The binder, an antibody Fv, covers a surface of loops bordered by strand and helix on a head decoration protein from Bacillota. Nothing here is measured: the structures, and every effect on binding, come from a prediction model's assessment of the interface.

Target: MANYFESMGACVPDNLIAGNTIPTLTASATIAAAQGKLVRGTVLAAGADGKLKQLSAESAGASETAYGILCDNVDATSEAVAEVYVSGQFNKNALLTKADYKLSVADIQALRNGGIYIENAMGEKED

Starting design: VH: EVQLVQSGAEVKKPGESLKISCKGSGYDFLSYFIGWVRQMPGKGLEWMGIILPDKSVTRYSPSFQGQVTISADKSITTAYLQWSSLKASDTAMYYCARRTLKFIFDYWGQGTLVTVSS VL: DIVMTQTPLSSPVTLGQPASISCRSSQSLVDFKGNNFLSWLQQRPGQPPRLLIYDASNRFSGVPDRFSGSGAGTDFTLKISRVEAEDVGVYYCMQTLHLPYTFGGGTKVEIK

Here is the predicted structure of the unmutated complex.
């Protein structure tokens, strides 16, 4: 049966995924304690031990690097395991950070180095 | 031709303020961090803190938290180290250095000698 | 804070002979991906620090191949295969895995 092109790149309800030209891959990861309740689309930074935290202004200068994007809501009041996007194309305006921190050039480059491509809002040329 | 060019030597008295600069050129200033390092006369190196100029986000070594202010002006590709009230113990050479995403301090400024004496 | 201990404090060396500098960290400098966050810096008399080696063993651009780094985890070594006059100075190891970033106390290489 021929593939249906109509479903390629179909919108998801929360507008997080921007496209499917890059494979959308996930990995299981440990979310550090004391993160509270985290929402799908939260950008996560990895520390030296590989545990993930919400990307924030405090990640800069720390040994914490933007790593992935949370797949589903999780309660990380205590340490938790969650699925994290480690590859794919994502809408910039659908991403969440601690205290509404805006991604830096360095953050975007770190994500791209891992296979995550941050794209501008659909149909918009600037932020 | 990455370069970090620091402001010139300073001679100050205790209690005076001071702001020294580090101008980056030859690279995309927003893609890198700038760290500050102190070297007291005849002594080793001490990391003071770091800034991401793109977002003006800083982290300080605990030994220097509250003692200095690190800032940047990305429009002129310059980072700053500032004291509100100098002490004689602030007499030292101060270096800026560029930090990569891989946590490597790859290029260093020529240093700024600060002398604080009554 | 991670304590970085360098030995020896001073290394007088005859021109053309090797020098070896040890750096030991109080905690592992390896992250979950296996990267070592250890750099070696050279400070010639009257000059700023200069990067020689990063990631424990990788030579930075423009650094002569007589400089080599080895080790992993907590024990690291910088070697100069044949010391030249311009190699006189103080050598520092630096860790950048854990805040605050810390340096070794330095090793003075000098010609005897």
């Amino acid at each position: 049966m021929a593939n249906y092109f109509e479903s390629m790149g179909a919108c998801v309800p929360d507008n997080l995924i921007a496209g499917n030209t890059i494979p959308t891959l996930t990995a299981s990861a440990t979310i550090a304690a004391a993160q509270g309740k985290l929402v799908r689309g939260t950008v996560l930074a990895a520390g030296a031990d590989g545990k993930l935290k919400q990307l924030s202004a405090e990640s800069a200068g720390a040994s914490e690097t933007a790593y992935g994007i949370l797949c589903d809501n999780v309660d990380a009041t205590s340490e938790a395991v969650a699925e994290v996007y480690v590859s794919g194309q994502f809408n910039k305006n659908a991403l969440l950070t601690k205290a509404d921190y805006k991604l830096s050039v360095a953050d975007i480059q770190a994500l791209r180095n891992g296979g995550i491509y941050i794209e501008n809002a659909m149909g918009e040329k600037e932020d | 031709e990455v370069q970090l060019v620091q402001s010139g030597a300073e001679v100050k008295k205790p209690g005076e303020s001071l702001k020294i600069s580090c101008k980056g050129s030859g690279y995309d200033f927003l893609s890198y961090f700038i760290g500050w390092v102190r070297q007291m006369p005849g002594k080793g190196l001490e990391w003071m803190g770091i800034i991401l100029p793109d977002k003006s986000v800083t982290r300080y070594s605990p030994s220097f938290q509250g003692q200095v202010t690190i800032s940047a002006d990305k429009s002129i590709t310059t980072a700053y180290l500032q004291w509100s009230s100098l002490k004689a113990s602030d007499t030292a050479m101060y270096y800026c250095a560029r930090r990569t995403l891989k946590f490597i301090f790859d290029y260093w400024g020529q240093g700024t000698l600060v002398t604080v004496s009554s | 804070d991670i304590v970085m201990t360098q030995t020896p404090l001073s290394s007088p060396v005859t021109l053309g002979q090797p020098a070896s500098i040890s750096c030991r960290s109080s905690q592992s400098l390896v992250d979950f991906k296996g990267n070592n966050f250890l750099s070696w810096l050279q400070q010639r008399p009257g000059q700023p620090p200069r990067l020689l080696i990063y990631d424990a063993s990788n030579r930075f651009s423009g650094v002569p191949d007589r400089f080599s780094g080895s080790g992993a985890g907590t024990d690291f070594t910088l070697k100069i295969s044949r010391v030249e006059a311009e190699d006189v100075g103080v050598y520092y190891c630096m860790q950048t895995l854990h805040l605050p970033y810390t340096f070794g106390g330095g090793t003075k290489v000098e010609i005897k």

H: and L: mark the binder's heavy and light chains, each numbered sequentially; unprefixed residues belong to the target. Each step mutates the baseline, the best design so far.

## Step 1

Q: H:Leu30 rests on Val105. L:Phe32 lies against Ala46, Asp49 and Gly50, with a backbone hydrogen bond to Ala48. What follows from mutating H:leucine 30 to threonine and L:phenylalanine 32 to serine?

A: The variant is predicted to bind far more weakly, with no reliable placement on the target. Both mutations remove nonpolar surface, and either could be responsible.

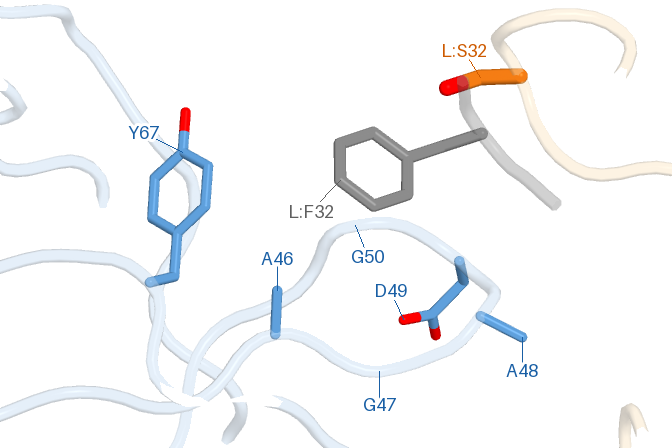
L:phenylalanine 32 (gray) to serine (orange), with target residues including Ala46, Asp49 and Gly50 in blue. Here and below, any dashes link polar atoms that lie close in one sampled model; the description keeps to bonds found in a majority of the models.

## Step 2

Q: H:Lys55 touches Tyr101, Lys102 and Ser104 and hydrogen-bonds to the Leu103 backbone. How does H:lysine 55 to aspartate fare alongside L:phenylalanine 32 to glutamine, at the Ala46–Gly50 patch?

A: It underperforms badly in silico, leaving the pose uncertain. Aspartate cannot donate lysine's hydrogen bond and glutamine lacks a ring, but their effects cannot be separated.

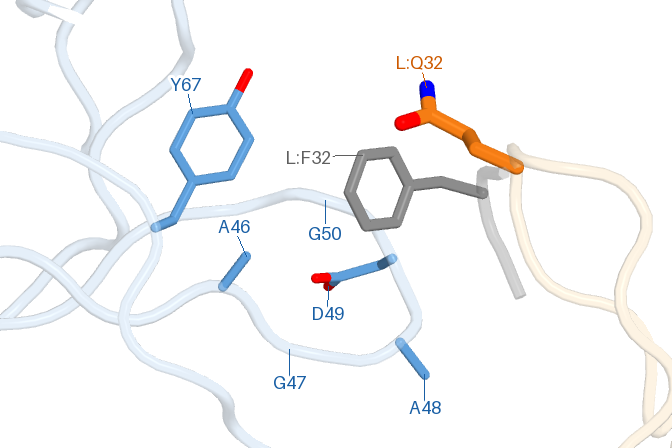
L:phenylalanine 32 to glutamine, beside Ala46 through Gly50.

## Step 3

Q: What about L:phenylalanine 32 to arginine alone, replacing the ring that covers Ala46, Asp49 and Gly50?

A: Predicted binding is much weaker, and no dependable complex forms. Although arginine might pair with Asp49, this patch of small residues probably suits a flat, nonpolar ring better.

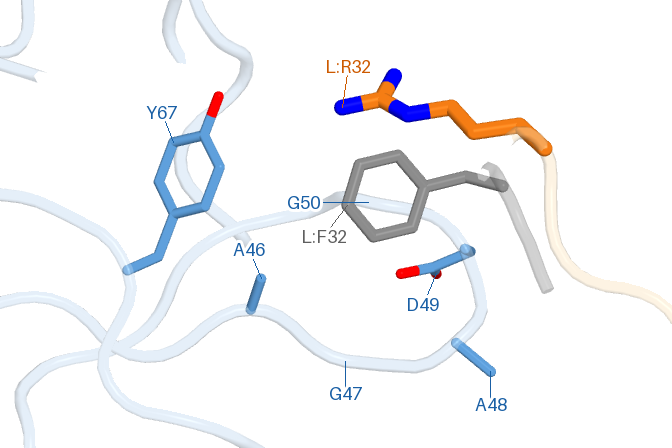
L:phenylalanine 32 to arginine, near Ala48, Asp49 and Tyr67.

## Step 4

Q: H:Asp54 touches Ser104 and hydrogen-bonds to the Val105 backbone. L:Leu97 touches Ala48, and its backbone bonds to Ser63. What do H:aspartate 54 to threonine and L:leucine 97 to tyrosine do?

A: Modelled binding falls sharply, so the starting design remains the baseline. Without a trustworthy pose, neither a lost aspartate bond nor crowding by tyrosine can be confirmed.

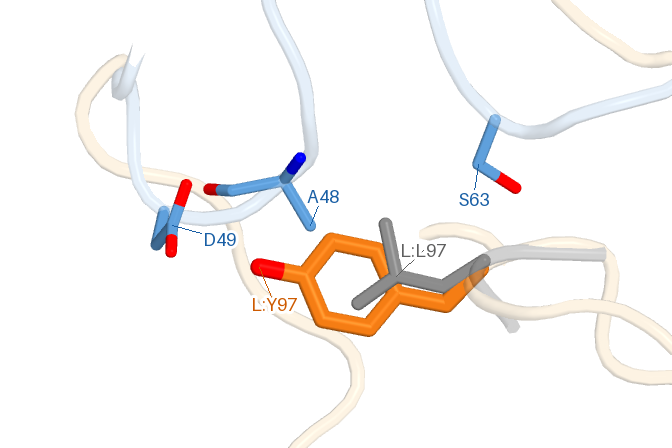
L:leucine 97 to tyrosine, near Ala48, Asp49 and Ser63.

## Step 5

Q: H:Lys55 runs along the Tyr101–Ser104 loop. What is the effect of H:lysine 55 to arginine?

A: This variant is predicted to bind more tightly and becomes the baseline. Arginine keeps lysine's contacts and adds a hydrogen bond to the Lys102 backbone. Its broad, donor-rich tip apparently compensates for the nearby positive charge of Lys102 and for a lost bond between L:Tyr101 and Gly61.

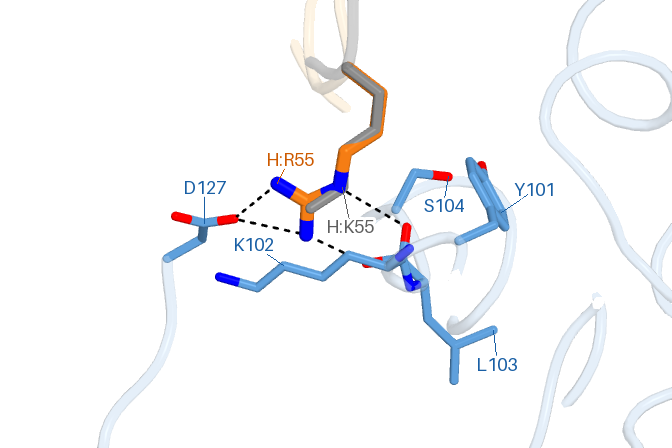
H:lysine 55 to arginine, beside Tyr101 through Ser104.

## Step 6

Q: H:Arg55 bonds to the Lys102 and Leu103 backbone, while L:Phe32 covers the Ala46–Gly50 patch. What happens with H:arginine 55 to lysine and L:phenylalanine 32 to glycine?

A: The pair greatly underperforms in silico and cannot be placed reliably. The starting design docks with lysine present, so the missing ring is the likely main cause.

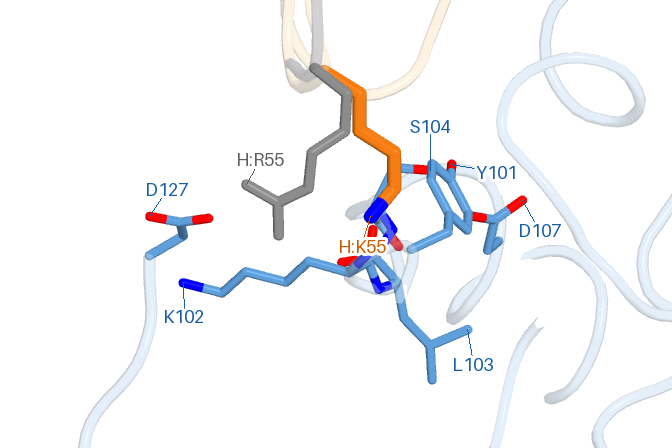
H:arginine 55 to lysine, near Lys102, Leu103 and Ser104.

## Step 7

Q: With those same backbone bonds in place, how does H:arginine 55 to tyrosine compare?

A: It is predicted to bind much more weakly, with no credible pose. A large, rigid ring may fit poorly where arginine can bend along the loop.

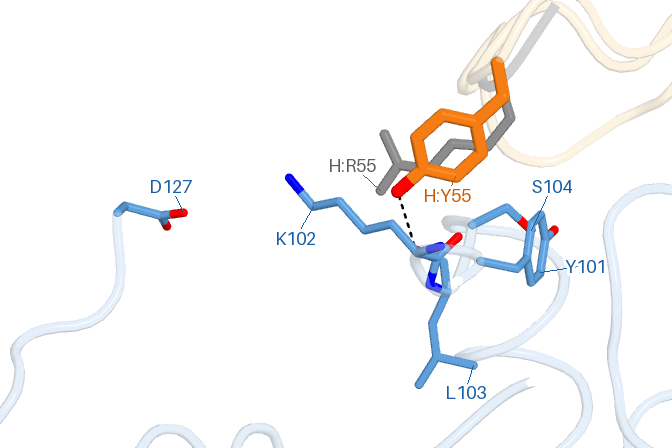
H:arginine 55 to tyrosine, beside Tyr101 through Ser104.

## Step 8

Q: H:Asp28 only grazes Val105. What if H:aspartate 28 to glycine accompanies H:arginine 55 to tyrosine at the Tyr101–Ser104 loop?

A: Computed binding is again far weaker and the pose unresolved. The tyrosine suffices for that, so little is learned about the glycine.

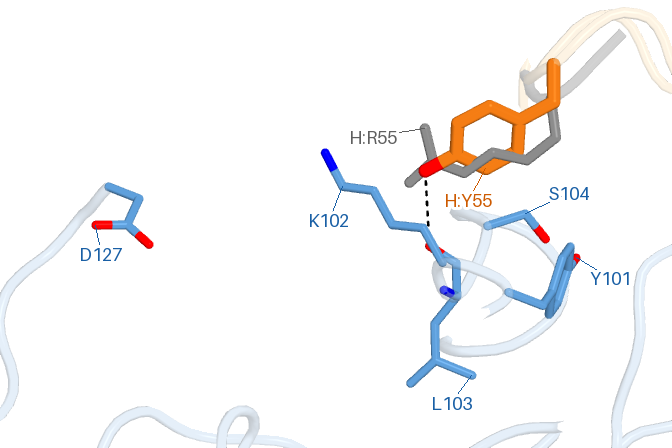
H:arginine 55 to tyrosine, near Lys102, Leu103 and Asp127.

## Step 9

Q: H:Leu30 contacts Val105, and H:Phe33 contacts Ala60. What comes of H:leucine 30 to tryptophan with H:phenylalanine 33 to histidine?

A: The variant underperforms in silico and is dropped. Tryptophan still meets Val105, while histidine trades packing for a hydrogen bond to the Ala60 backbone. Either that trade or tryptophan's bulk may be costly.

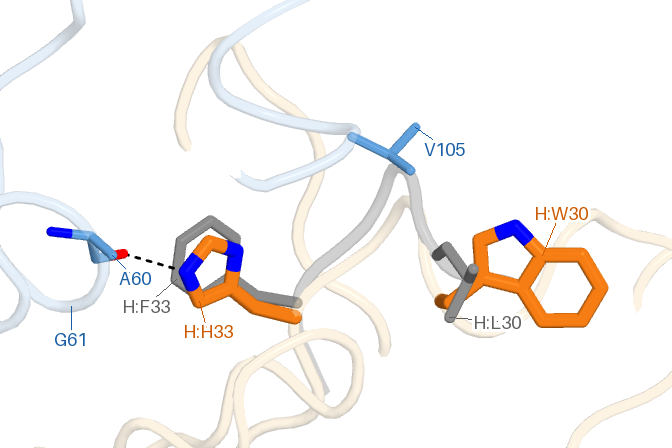
H:leucine 30 to tryptophan and H:phenylalanine 33 to histidine, with Ala60, Gly61 and Val105.

## Step 10

Q: H:Phe33 sits against Ala60, and L:His98 brushes Ala48 and Ser63. How do H:phenylalanine 33 to tyrosine and L:histidine 98 to glutamate fare?

A: Together they outperform the baseline in silico, and both are kept. Tyrosine stays on Ala60, and glutamate makes no lasting contact. H:Phe103 gains contact with Ala62 as H:Arg59 leaves Gly61. These shifts do not clearly explain the gain.

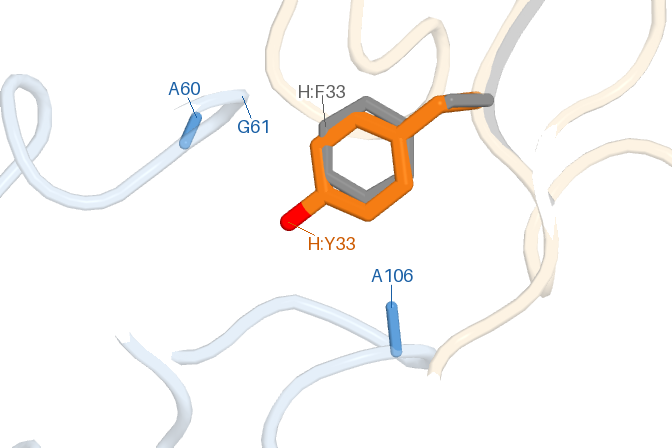
H:phenylalanine 33 to tyrosine, near Ala60, Gly61 and Ala106.

## Step 11

Q: H:Asp28 hardly reaches Val105, and H:Leu52 skims Tyr101, Ser104 and Ala106. What follows from H:aspartate 28 to tyrosine and H:leucine 52 to asparagine?

A: Tighter binding is predicted, and both mutations join the baseline. Tyrosine settles against the nonpolar Val105, while asparagine hydrogen-bonds to Ser104. Each turns a marginal contact into a chemically matched one, so either may contribute.

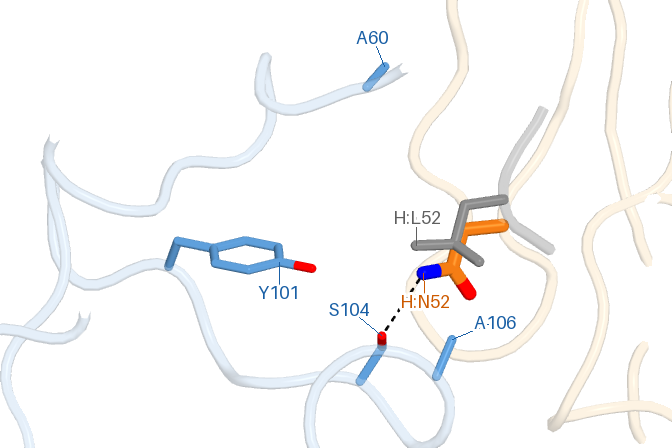
H:leucine 52 to asparagine, near Tyr101, Ser104 and Ala106.

## Step 12

Q: H:Arg55 now touches Lys102 and Ser104, bonds to Leu103 and sits near the like-charged Lys92. L:Leu97 touches Ala48. What do H:arginine 55 to histidine and L:leucine 97 to serine do?

A: Predicted binding is essentially unchanged, and the baseline stays. Histidine keeps the packing and bonds to the Lys102 and Leu103 backbone, plausibly standing in for arginine. Serine loses Ala48, but its backbone bonds to Ser63.

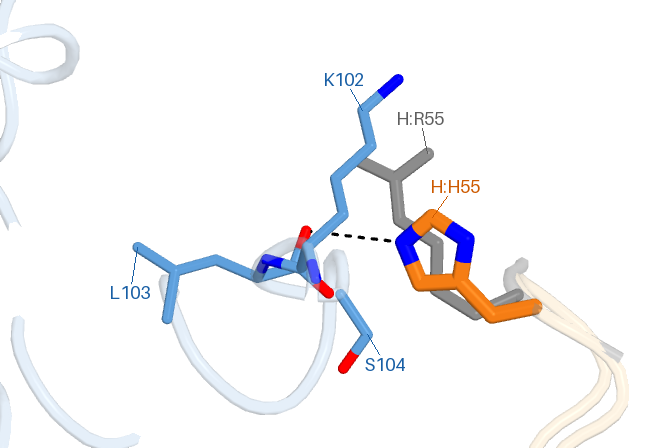
H:arginine 55 to histidine, beside Lys102, Leu103 and Ser104.

## Step 13

Q: H:Arg55 holds the same loop, and H:Leu101 rests on the helix at Ala106 and Gln109. What about H:arginine 55 to isoleucine with H:leucine 101 to tyrosine?

A: The variant roughly ties in silico and is not kept. Isoleucine lies against Tyr101, Lys102 and Ser104 without hydrogen bonding, while tyrosine touches and bonds to Asn113. Packing may suffice at H:55, or the mutations may offset each other.

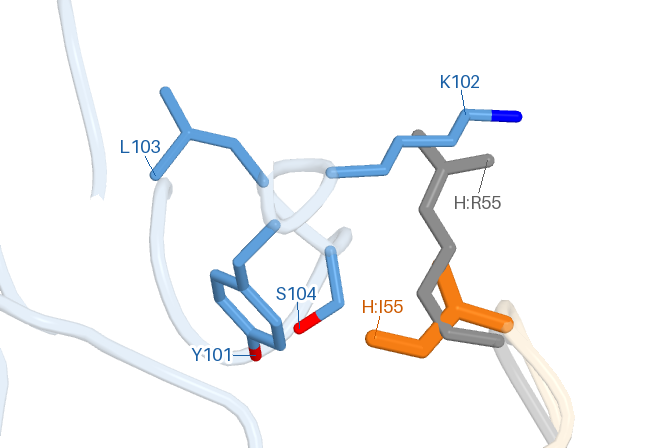
H:arginine 55 to isoleucine, beside Tyr101 through Ser104.

## Step 14

Q: H:Asp54 contacts Ser104 and bonds to Val105, while L:Phe32 still covers Ala46, Asp49 and Gly50. How does H:aspartate 54 to threonine combine with L:phenylalanine 32 to alanine?

A: The pair is predicted to bind far more weakly, with no settled pose. Losing the ring could explain this, so threonine's own cost remains unknown.

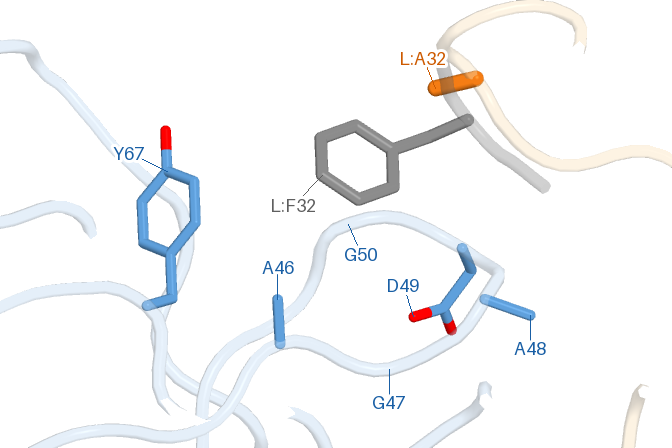
L:phenylalanine 32 to alanine, beside Ala46 through Gly50.

## Step 15

Q: H:Arg55 lies along Lys102–Ser104, and H:Val57 touches Ala57. What results from H:arginine 55 to glycine and H:valine 57 to isoleucine?

A: The variant underperforms by a wide margin in silico. Isoleucine keeps Ala57 and reaches Tyr101, but glycine makes no stable contact, and H:Asp54 loses its hold on Val105. Removing the H:55 side chain may loosen this whole binder loop.

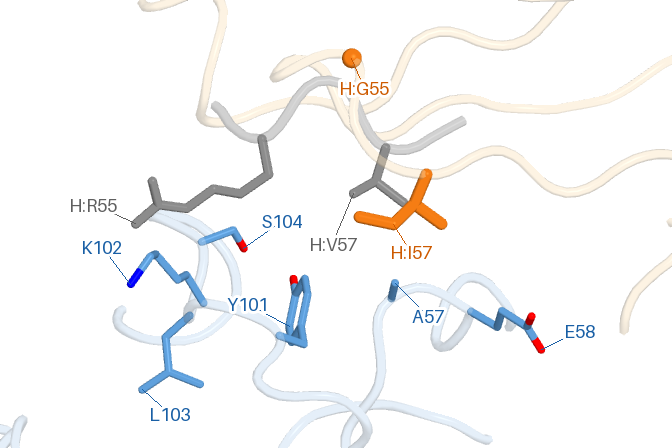
H:arginine 55 to glycine and H:valine 57 to isoleucine, with Ala57, Glu58 and Tyr101 through Ser104.

## What the predictions favor

The best design is that of step 11, predicted to bind far more tightly than the start. It carries H:Tyr28, H:Tyr33, H:Asn52, H:Arg55 and L:Glu98.

Final design: VH: EVQLVQSGAEVKKPGESLKISCKGSGYYFLSYYIGWVRQMPGKGLEWMGIINPDRSVTRYSPSFQGQVTISADKSITTAYLQWSSLKASDTAMYYCARRTLKFIFDYWGQGTLVTVSS VL: DIVMTQTPLSSPVTLGQPASISCRSSQSLVDFKGNNFLSWLQQRPGQPPRLLIYDASNRFSGVPDRFSGSGAGTDFTLKISRVEAEDVGVYYCMQTLELPYTFGGGTKVEIK

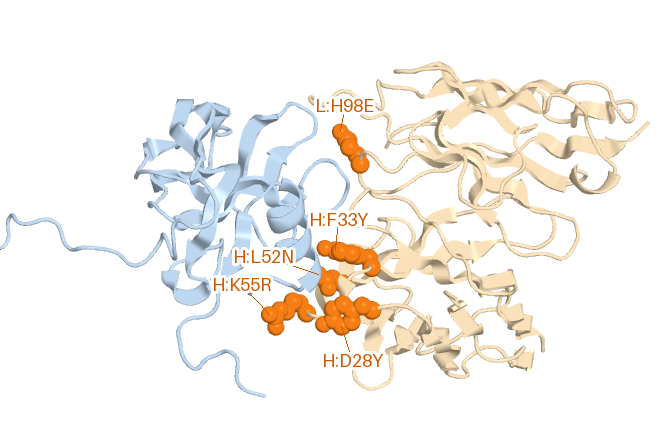
The final complex, with the target pale blue, the binder pale orange and side chains that differ from the start as orange spheres.

The predictions most clearly favor phenylalanine at L:32, against the Ala46–Gly50 patch; every variant with a small, polar or charged replacement fares far worse. Along the Tyr101–Ser104 loop, they favor arginine over lysine at H:55, where it combines packing with backbone hydrogen bonding. Histidine and isoleucine appear tolerable there, though only tested alongside other mutations. Tyrosine, and probably glycine, should be avoided.

The remaining evidence comes from paired mutations and is less certain. It favors hydrogen-bonding side chains, H:Asn52 and H:Asp54, facing Ser104 and the Val105 backbone, nonpolar surface from H:Tyr28 and H:Leu30 against Val105, and tyrosine or phenylalanine at H:33 near Ala60.